A binder for this VOC domain-containing protein has to satisfy two kinds of chemistry at once. The site presents aromatic and aliphatic side chains, on strands and loops, that invite burial. Among them lie charged residues and backbone groups that need hydrogen-bond partners once water is displaced. The starting design is a 75-residue minibinder with a short N-terminal strand and three helices.

Target sequence: MAAPFRKLEYLYVGTSDFERDLAYYRDVLKAELVWNLTGFGAHVAAFKVGLGPLLLIADHRPAPSCMPVYAVEDLDAAVRALKKRGWKPHGGRIEIPNGPCQPFEDPSGNRFAIFENVRPNVFR

Starting binder sequence: MKNIDLEELFEKAKRKFEELFEKDPDANEEKRELIKLMKGYAGQIIALGKEKTKKKAEKKYKEAEELEKELEERQ

Co-folded model of the target and the binder:
């Protein structure tokens, strides 16, 4: 059975100084700022850096860190299939704006998340 | 480029939910979708945020869960 991961949608990168790092991506890397969000004491900015996933810099994430976030077609099915192989979730399932999301860790403690994109246009 | 205020979006969705909850007993799918949006806006930050940021978002996420329980009890 193939892995359930369909698309790497986001790289969620921690920042220790949001305004400094926003300027770095914009001015030094010349990345395109796609959107910026605030709320609950946090700031997140999404950049196109190349043809891959959006790169999100976020001050609510540990710095340094990088969390890959993958879309799956069906979150319930993906979780069931992964659990049969010895995979474990990290914490509980949580709703994010695009849909239900399940964080997990690999055996080395690297953080990932998978989600089902049921609201792809939620920020339109 | 788009600027997004998660707290304003949360409160807007909550106000619309409350209006439907009072006025329209049959619009349950729309009410459920508004609850999912409320959970989502707070949930964006809960995952791996700073301790203070996480607590604020967790309070709002729980608020949405309580509205969900109220909706289910009415049905």
């Amino acid at each position: 059975m193939a892995a359930p991961f369909r698309k790497l949608e986001y790289l969620y990168v921690g920042t220790s100084d949001f305004e400094r790092d926003l300027a770095y991506y914009r001015d030094v890397l010349k990345a395109e700022l796609v959107w910026n969000l605030t709320g609950f004491g946090a700031h997140v900015a999404a950049f196109k850096v190349g043809l891959g996933p959006l790169l999100l810099i976020a001050d609510h994430r540990p710095a340094p860190s990088c969390m890959p976030v993958y879309a799956v077609e069906d979150l319930d099915a993906a979780v069931r299939a992964l659990k049969k192989r010895g995979w474990k979730p990290h914490g509980g399932r949580i709703e994010i704006p695009n849909g239900p999301c399940q964080p997990f860790e690999d055996p080395s403690g690297n953080r990932f998340a998978i989600f089902e994109n049921v609201r792809p246009n939620v920020f339109r | 480029m788009k600027n997004i205020d998660l707290e304003e979006l949360f409160e807007k969705a909550k106000r619309k939910f409350e209006e439907l909850f009072e006025k329209d007993p049959d619009a349950n799918e729309e009410k459920r979708e508004l609850i999912k949006l409320m959970k989502g806006y707070a949930g964006q930050i809960i995952a791996l945020g700073k301790e203070k940021t996480k607590k604020k978002a967790e309070k709002k996420y729980k608020e949405a869960e309580e509205l969900e329980k109220e909706l289910e009890e009415r049905q």

All structures and effects on binding described here are predicted by computation, and none has been measured in the laboratory.

In the starting model, the binder's strand and the start of its first helix pair with the backbone of target V34, N36 and T38. The second helix lies against target Y12, M67 and the stretch from I94 to P97, the loop after it meets target H60, and all three helices touch target F40. Every edit is made in the binder, and each variant is built from and compared with the best design so far.

The first variant, L48->K, is predicted to be neutral. In the second helix, the leucine rests against target R61 and M67, and the lysine keeps both contacts while adding target Y12. Its long methylene chain can probably stand in for leucine, but the exchange brings no net advantage, and L48 stays.

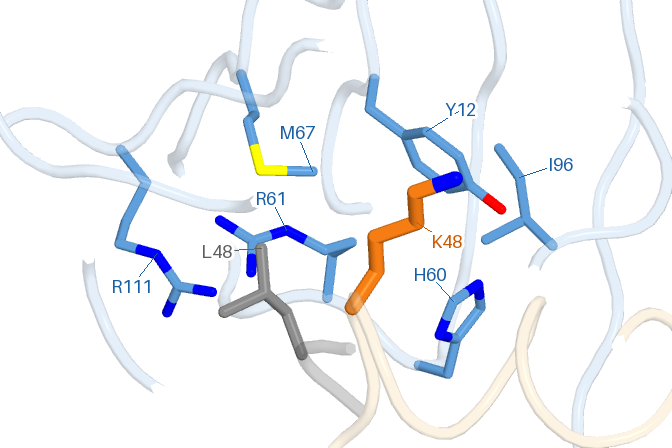
L48->K is shown with the old side chain in gray, the new one in orange, and target residues, including Y12, R61 and M67, in blue. Throughout, dashed lines are the polar contacts of just the one model drawn; a bond that most other predictions lack is treated as absent in the text.

With K50->G, the modelled interaction gets much stronger. The lysine, in the loop after the second helix, lies against target D59 and H60 and forms a backbone hydrogen bond with H60. Glycine keeps that bond and gives up the packing, while binder A47 gains contact with target I94. The loop may fit better without a side chain here, or may take a backbone shape that is easiest for glycine. The edit is carried forward.

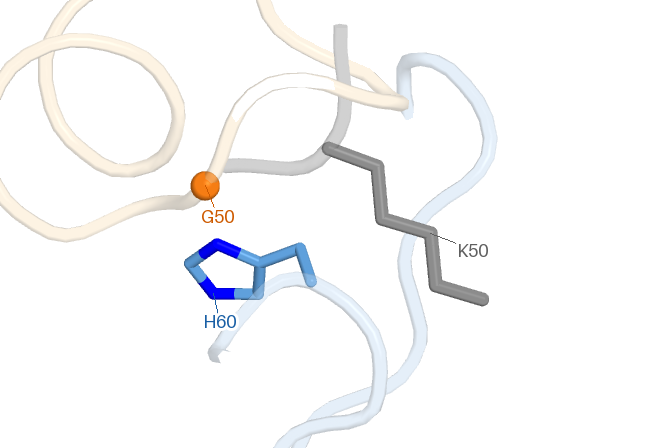
K50->G is shown beside target H60, with the old binder superimposed on the new pose.

L48->W leaves predicted binding about the same. In the updated model, the leucine touches target Y12, M67 and I96. Tryptophan retains these, extends to target H60, R61, V69, C101 and A113, and hydrogen-bonds through its backbone to R61. The added contacts bring no clear gain, perhaps because fitting the large indole has a cost of its own, and the edit is not kept.

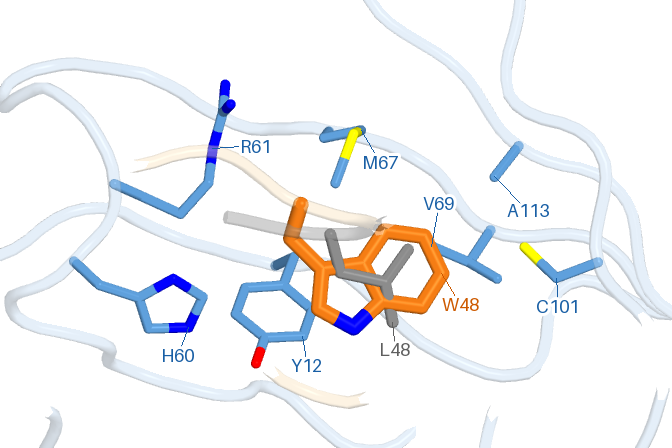
L48->W is shown among target Y12, H60, R61, M67, V69, C101 and A113.

Y41->I, in the second helix, is predicted to weaken binding. The tyrosine only grazes target F40 and P97, whereas isoleucine makes real contact with F40. However, binder A42 loses target F40, binder I45 loses target A42, and binder K2 loses its hydrogen bond to the backbone of target F123. The beta-branched side chain may disturb how the helix sits, and the design keeps Y41.

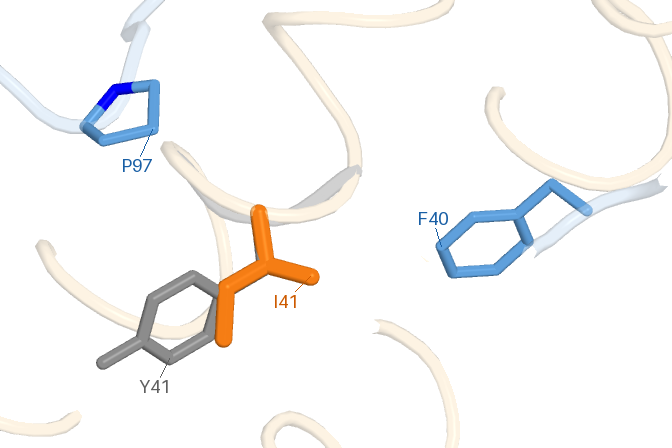
Y41->I is shown with target F40 and P97.

The strand edit D5->M has no appreciable predicted effect. Both side chains only brush target T38, which suggests that this position contributes little directly. Nearby, binder L6 gains contact with target G39, and binder E7 loses its hydrogen bond to the backbone of target F40. The best design so far is unchanged.

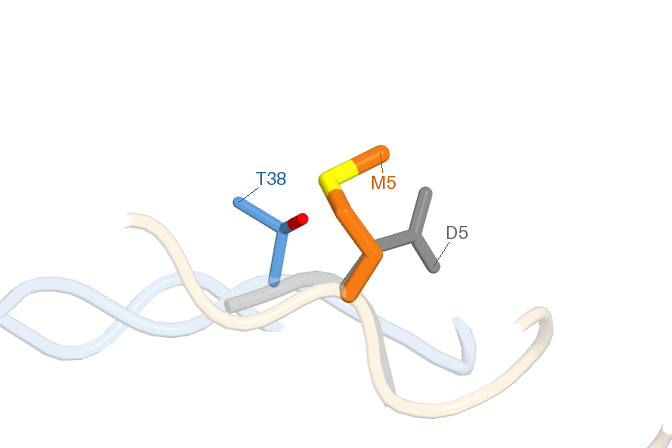
D5->M is shown next to target T38.

The combination M1->S + K2->T + T53->N is predicted to be beneficial. At the N-terminus, serine touches target L33 as methionine does. Threonine at position 2 preserves the backbone pairing with target V34 and N36 but drops the lysine's contacts with target F123. In the binder loop, N53 trades packing against target G41 and H60 for hydrogen bonds to the backbone of target F40 and G41. An amide suits such exposed backbone groups and is a plausible source of the gain, although no variant separates the edits. All three are carried forward.

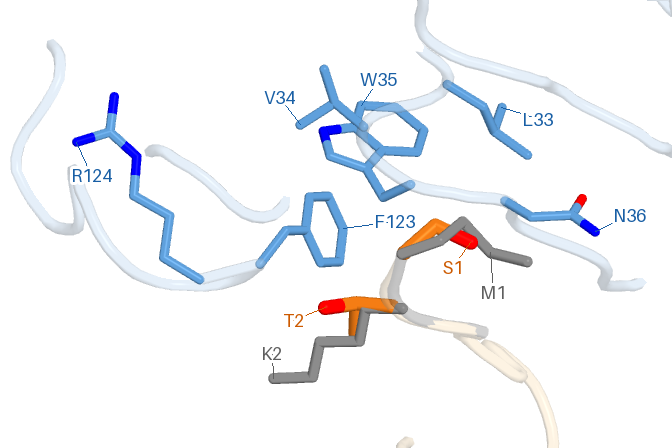
M1->S and K2->T are shown with target L33 through N36, F123 and R124.

I4->G is inferior by the score. In the binder strand, isoleucine lies against target W35, L37 and F123 while its backbone pairs with target N36 and T38. Glycine keeps the pairing but loses the nonpolar packing, and binder L6 also loses target L37. The strand appears to need a side chain that covers this patch, and the flexibility of glycine may add to the cost. I4 is retained.

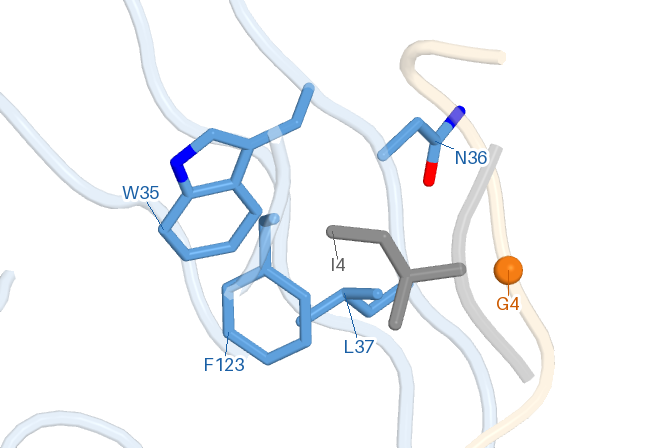
I4->G is shown against target W35, N36, L37 and F123.

E7->S + L48->M + K52->Q is predicted to be neutral overall. In the first helix, serine keeps the hydrogen bond to the backbone of target F40 but loses the glutamate's packing against target G39 and F40. Methionine retains the leucine's partners and adds target V69, while loop position 52 remains at the fringe of target D59 and H60. The individual effects may be small or may cancel, and none of the edits is adopted.

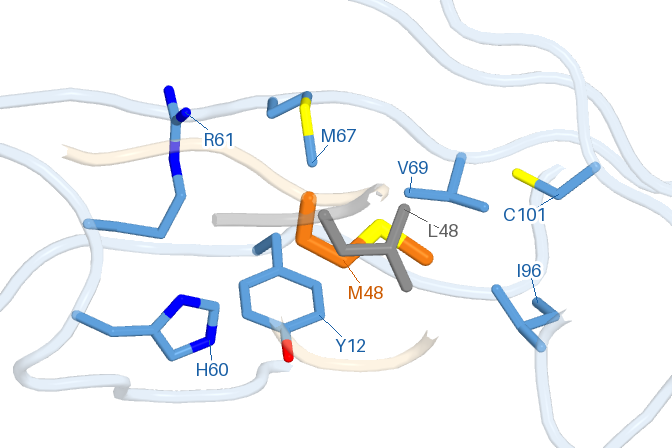
L48->M is shown with target residues including Y12, M67, V69 and I96.

I4->V + E33->F + K39->N is predicted to be strongly deleterious. Before the edits, binder I4 covers target W35, L37 and F123, while in the second helix E33 skims target R119 and K39 lies against target E95. The variant cannot be placed reliably on the target, so there are no new contacts to interpret and no single edit can be blamed. It is discarded.

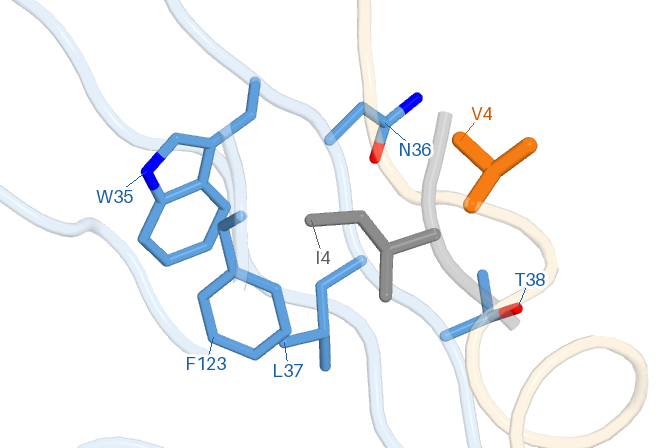
I4->V is shown near target W35 through T38 and F123, with the variant superimposed on the earlier design's pose.

The modelled interaction gets much weaker with G49->S. This loop glycine hydrogen-bonds through its backbone to target R61. Serine bonds instead to the backbone of target H60, while binder L48 takes over the bond to R61 and loses contact with target I96. Even a small side chain seems to shift the loop at a cost that the new hydrogen bond does not repay, so G49 stays.

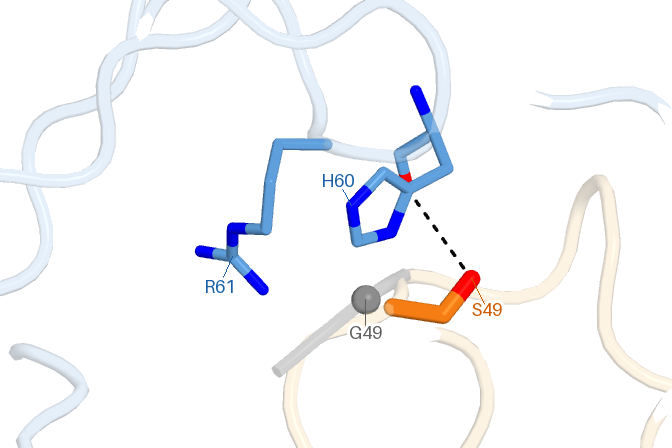
G49->S is shown with target H60 and R61.

At the next loop position, G50->A is predicted to weaken binding greatly. Alanine preserves the backbone hydrogen bond with target H60, but binder G49 loses its bond to target R61 and binder L48 loses target I96. Since alanine and lysine both fare far worse than glycine, the inferred requirement is the absence of a side chain, beyond simply removing a charge. The edit is rejected.

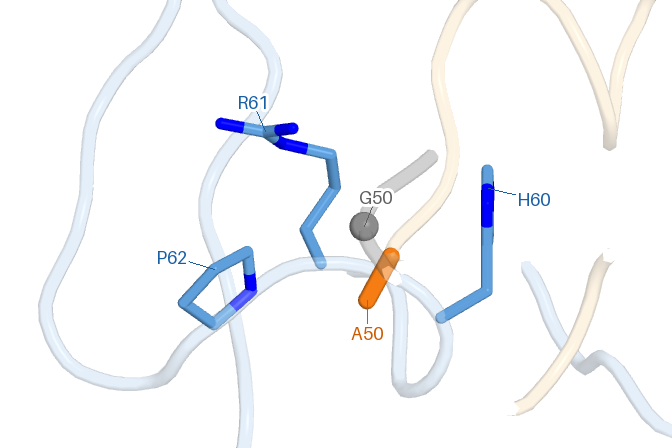
G50->A is shown with target H60, R61 and P62.

L48->F is superior by the score. Phenylalanine keeps the leucine's contacts with target Y12, M67 and I96 and also reaches target V69, C101 and A113, although binder G49 loses its hydrogen bond to target R61. A flat, nonpolar ring probably fills this largely hydrophobic pocket more completely than leucine, with less bulk to accommodate than tryptophan. This variant becomes the best design so far.

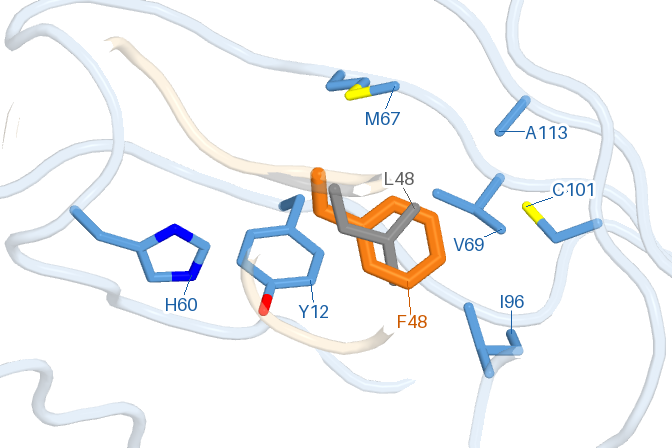
L48->F is shown among target Y12, H60, M67, V69, I96, C101 and A113.

Enlarging that ring with F48->W is predicted to be deleterious. Tryptophan touches the same pocket residues, adds target H60 and forms a backbone hydrogen bond to target R61, but the backbone bond between binder G50 and target H60 disappears. The indole may crowd the adjoining loop, offsetting its packing enough to leave it level with leucine and behind phenylalanine. F48 remains.

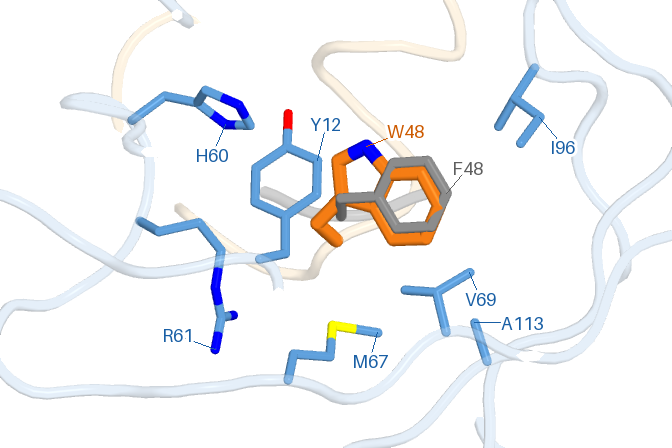
F48->W is shown with target residues including Y12, H60, R61 and M67.

Y41->F is predicted to strengthen binding. Whereas tyrosine makes only glancing contact with target F40 and P97, phenylalanine settles against target P97, V122 and F123. Removing the hydroxyl plausibly lets the ring enter this nonpolar patch without burying a polar group, and the isoleucine tried earlier does not reach it. The edit is carried forward, even though binder N53 loses its hydrogen bond to target G41.

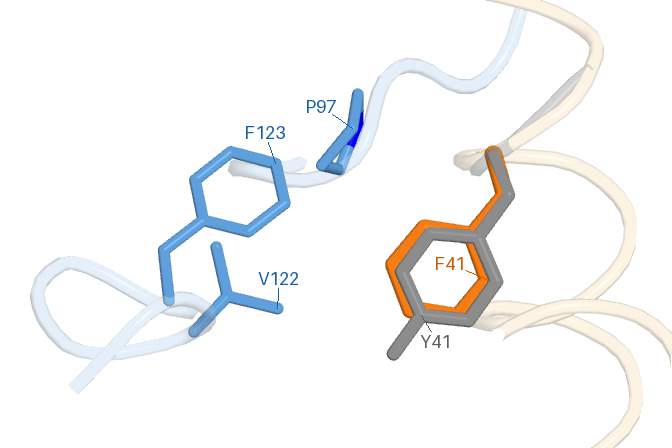
Y41->F is shown with target P97, V122 and F123.

When F48->W is made in the design carrying F41, the modelled interaction again gets weaker. Here both residues form a backbone hydrogen bond to target R61, so the tryptophan's only new partner is target H60. Binder G50 once more loses its backbone bond to that histidine, which supports the inference that the larger ring interferes with the loop.

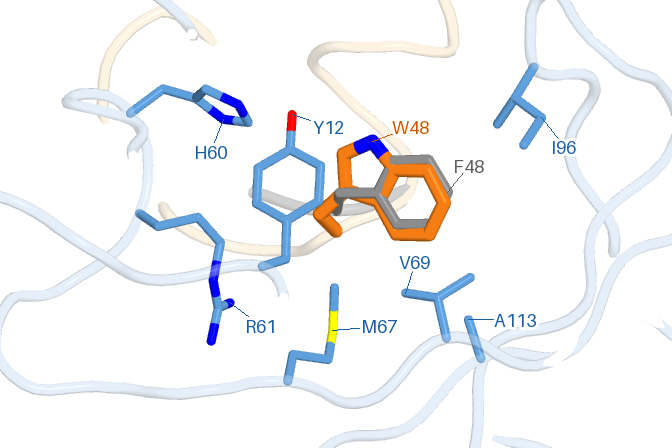
F48->W is shown with target Y12, H60, R61, M67, V69, I96 and A113.

I45->L + G50->F + K56->R is far inferior by the score. Position 45, in the second helix, moves from target H60 to target G39 and F40. The new phenylalanine lies against target A42 and H60 but lacks the glycine's backbone bond, while arginine in the third helix touches target F40 as lysine does. Binder L6 also loses its packing against target T38 and F40, suggesting a wider shift. Replacing G50 is a likely contributor, given the alanine result, but the edits are not separated here. None is kept.

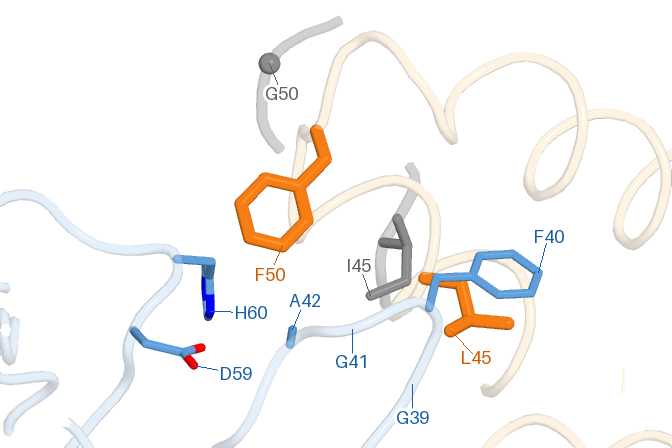
G50->F and I45->L are shown near target G39 through A42, D59 and H60, with the old binder superimposed on the new pose.

At the N-terminus, S1->Q is predicted to be neutral. Glutamine touches target L33, as serine and the original methionine do, so this contact appears to depend little on the side chain. S1 stays in place.

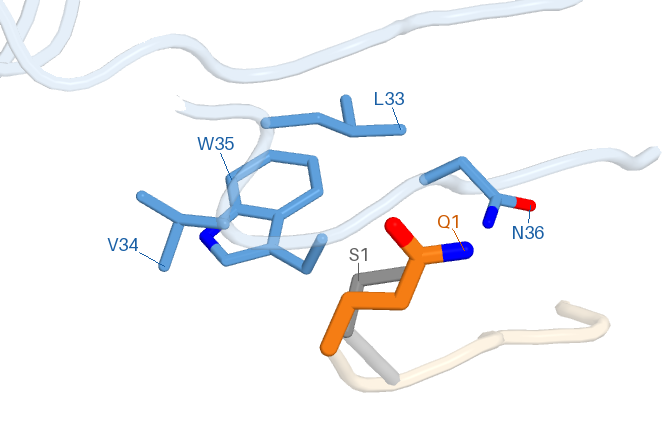
S1->Q is shown beside target L33, V34, W35 and N36.

G49->K is predicted to weaken binding sharply. The glycine now sits at the margin of target H60, R61 and R111, and lysine presses against R111, bringing two positive charges together. Binder A47 loses its backbone hydrogen bond to that arginine, and binder F41 loses target V122 and F123. Repulsion probably contributes, but uncharged serine is also very costly, which points to limited room or a backbone shape that favors glycine. The edit is dropped.

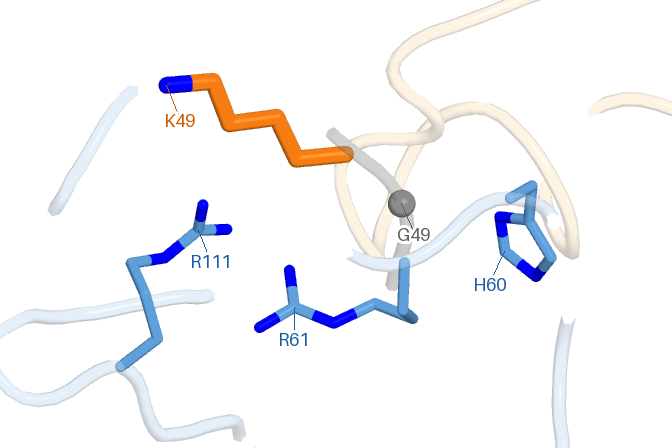
G49->K is shown with target H60, R61 and R111.

With A57->Y, in the third helix, the modelled interaction becomes much weaker. Alanine rests against target F40, and tyrosine keeps that contact while adding a hydrogen bond to its backbone. However, binder N53 no longer packs against target F40 and A42, and binder A47 loses its bond to target R111. The large ring likely displaces its neighbors from a space that suits a methyl group, and A57 is retained.

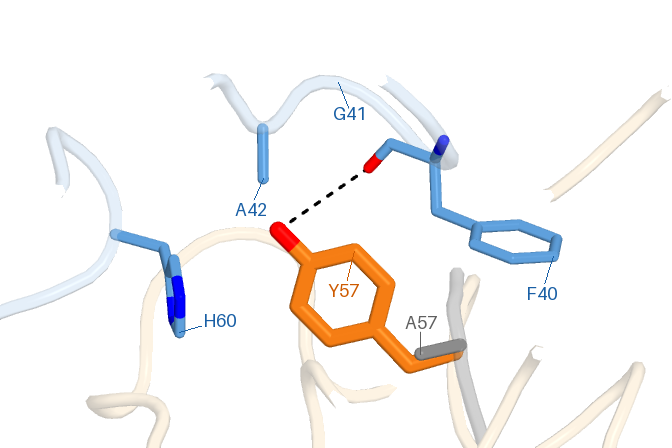
A57->Y is shown with target F40, G41, A42 and H60.

The best design overall carries M1->S + K2->T + Y41->F + L48->F + K50->G + T53->N. It is predicted to bind far better than the starting design, and its interface is modelled with confidence.

Final binder sequence: STNIDLEELFEKAKRKFEELFEKDPDANEEKRELIKLMKGFAGQIIAFGGEKNKKKAEKKYKEAEELEKELEERQ

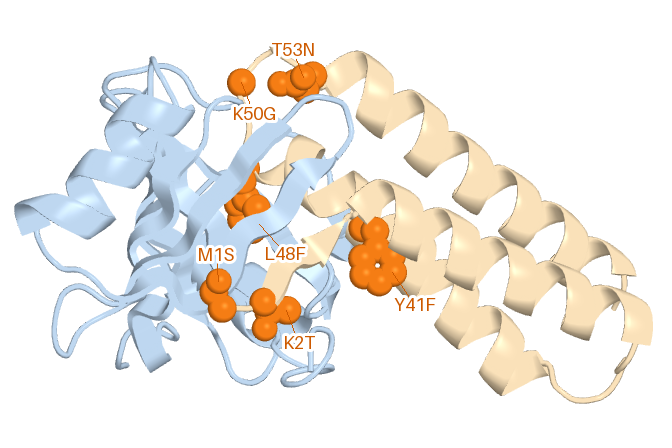
The whole final complex is shown with the target in pale blue, the binder in pale orange, and the side chains that differ from the start as orange spheres.

For this target, the predictions favor a binder that pairs its backbone with target V34, N36 and T38 and covers target W35, L37 and F123 with a nonpolar side chain, such as isoleucine, at position 4. In the second helix, they favor phenylalanine at position 48, in the pocket lined by target Y12, M67, V69, I96, C101 and A113, and at position 41, against target P97, V122 and F123. The loop passing target H60 and R61 does best with glycine at both 49 and 50. Beside target F40, a small residue is preferred at binder position 57, and asparagine at 53 may help by bonding to the target backbone, though its support comes only from a combined edit. Binder positions 1 and 5 tolerate the changes tried.

The predictions disfavor side chains at binder positions 49 and 50, including a positive charge next to target R111, as well as glycine at 4, isoleucine at 41 and tyrosine at 57. They also argue against enlarging the ring at 48 to tryptophan. Added contacts appear to help only when the surrounding loop and helices can accommodate them.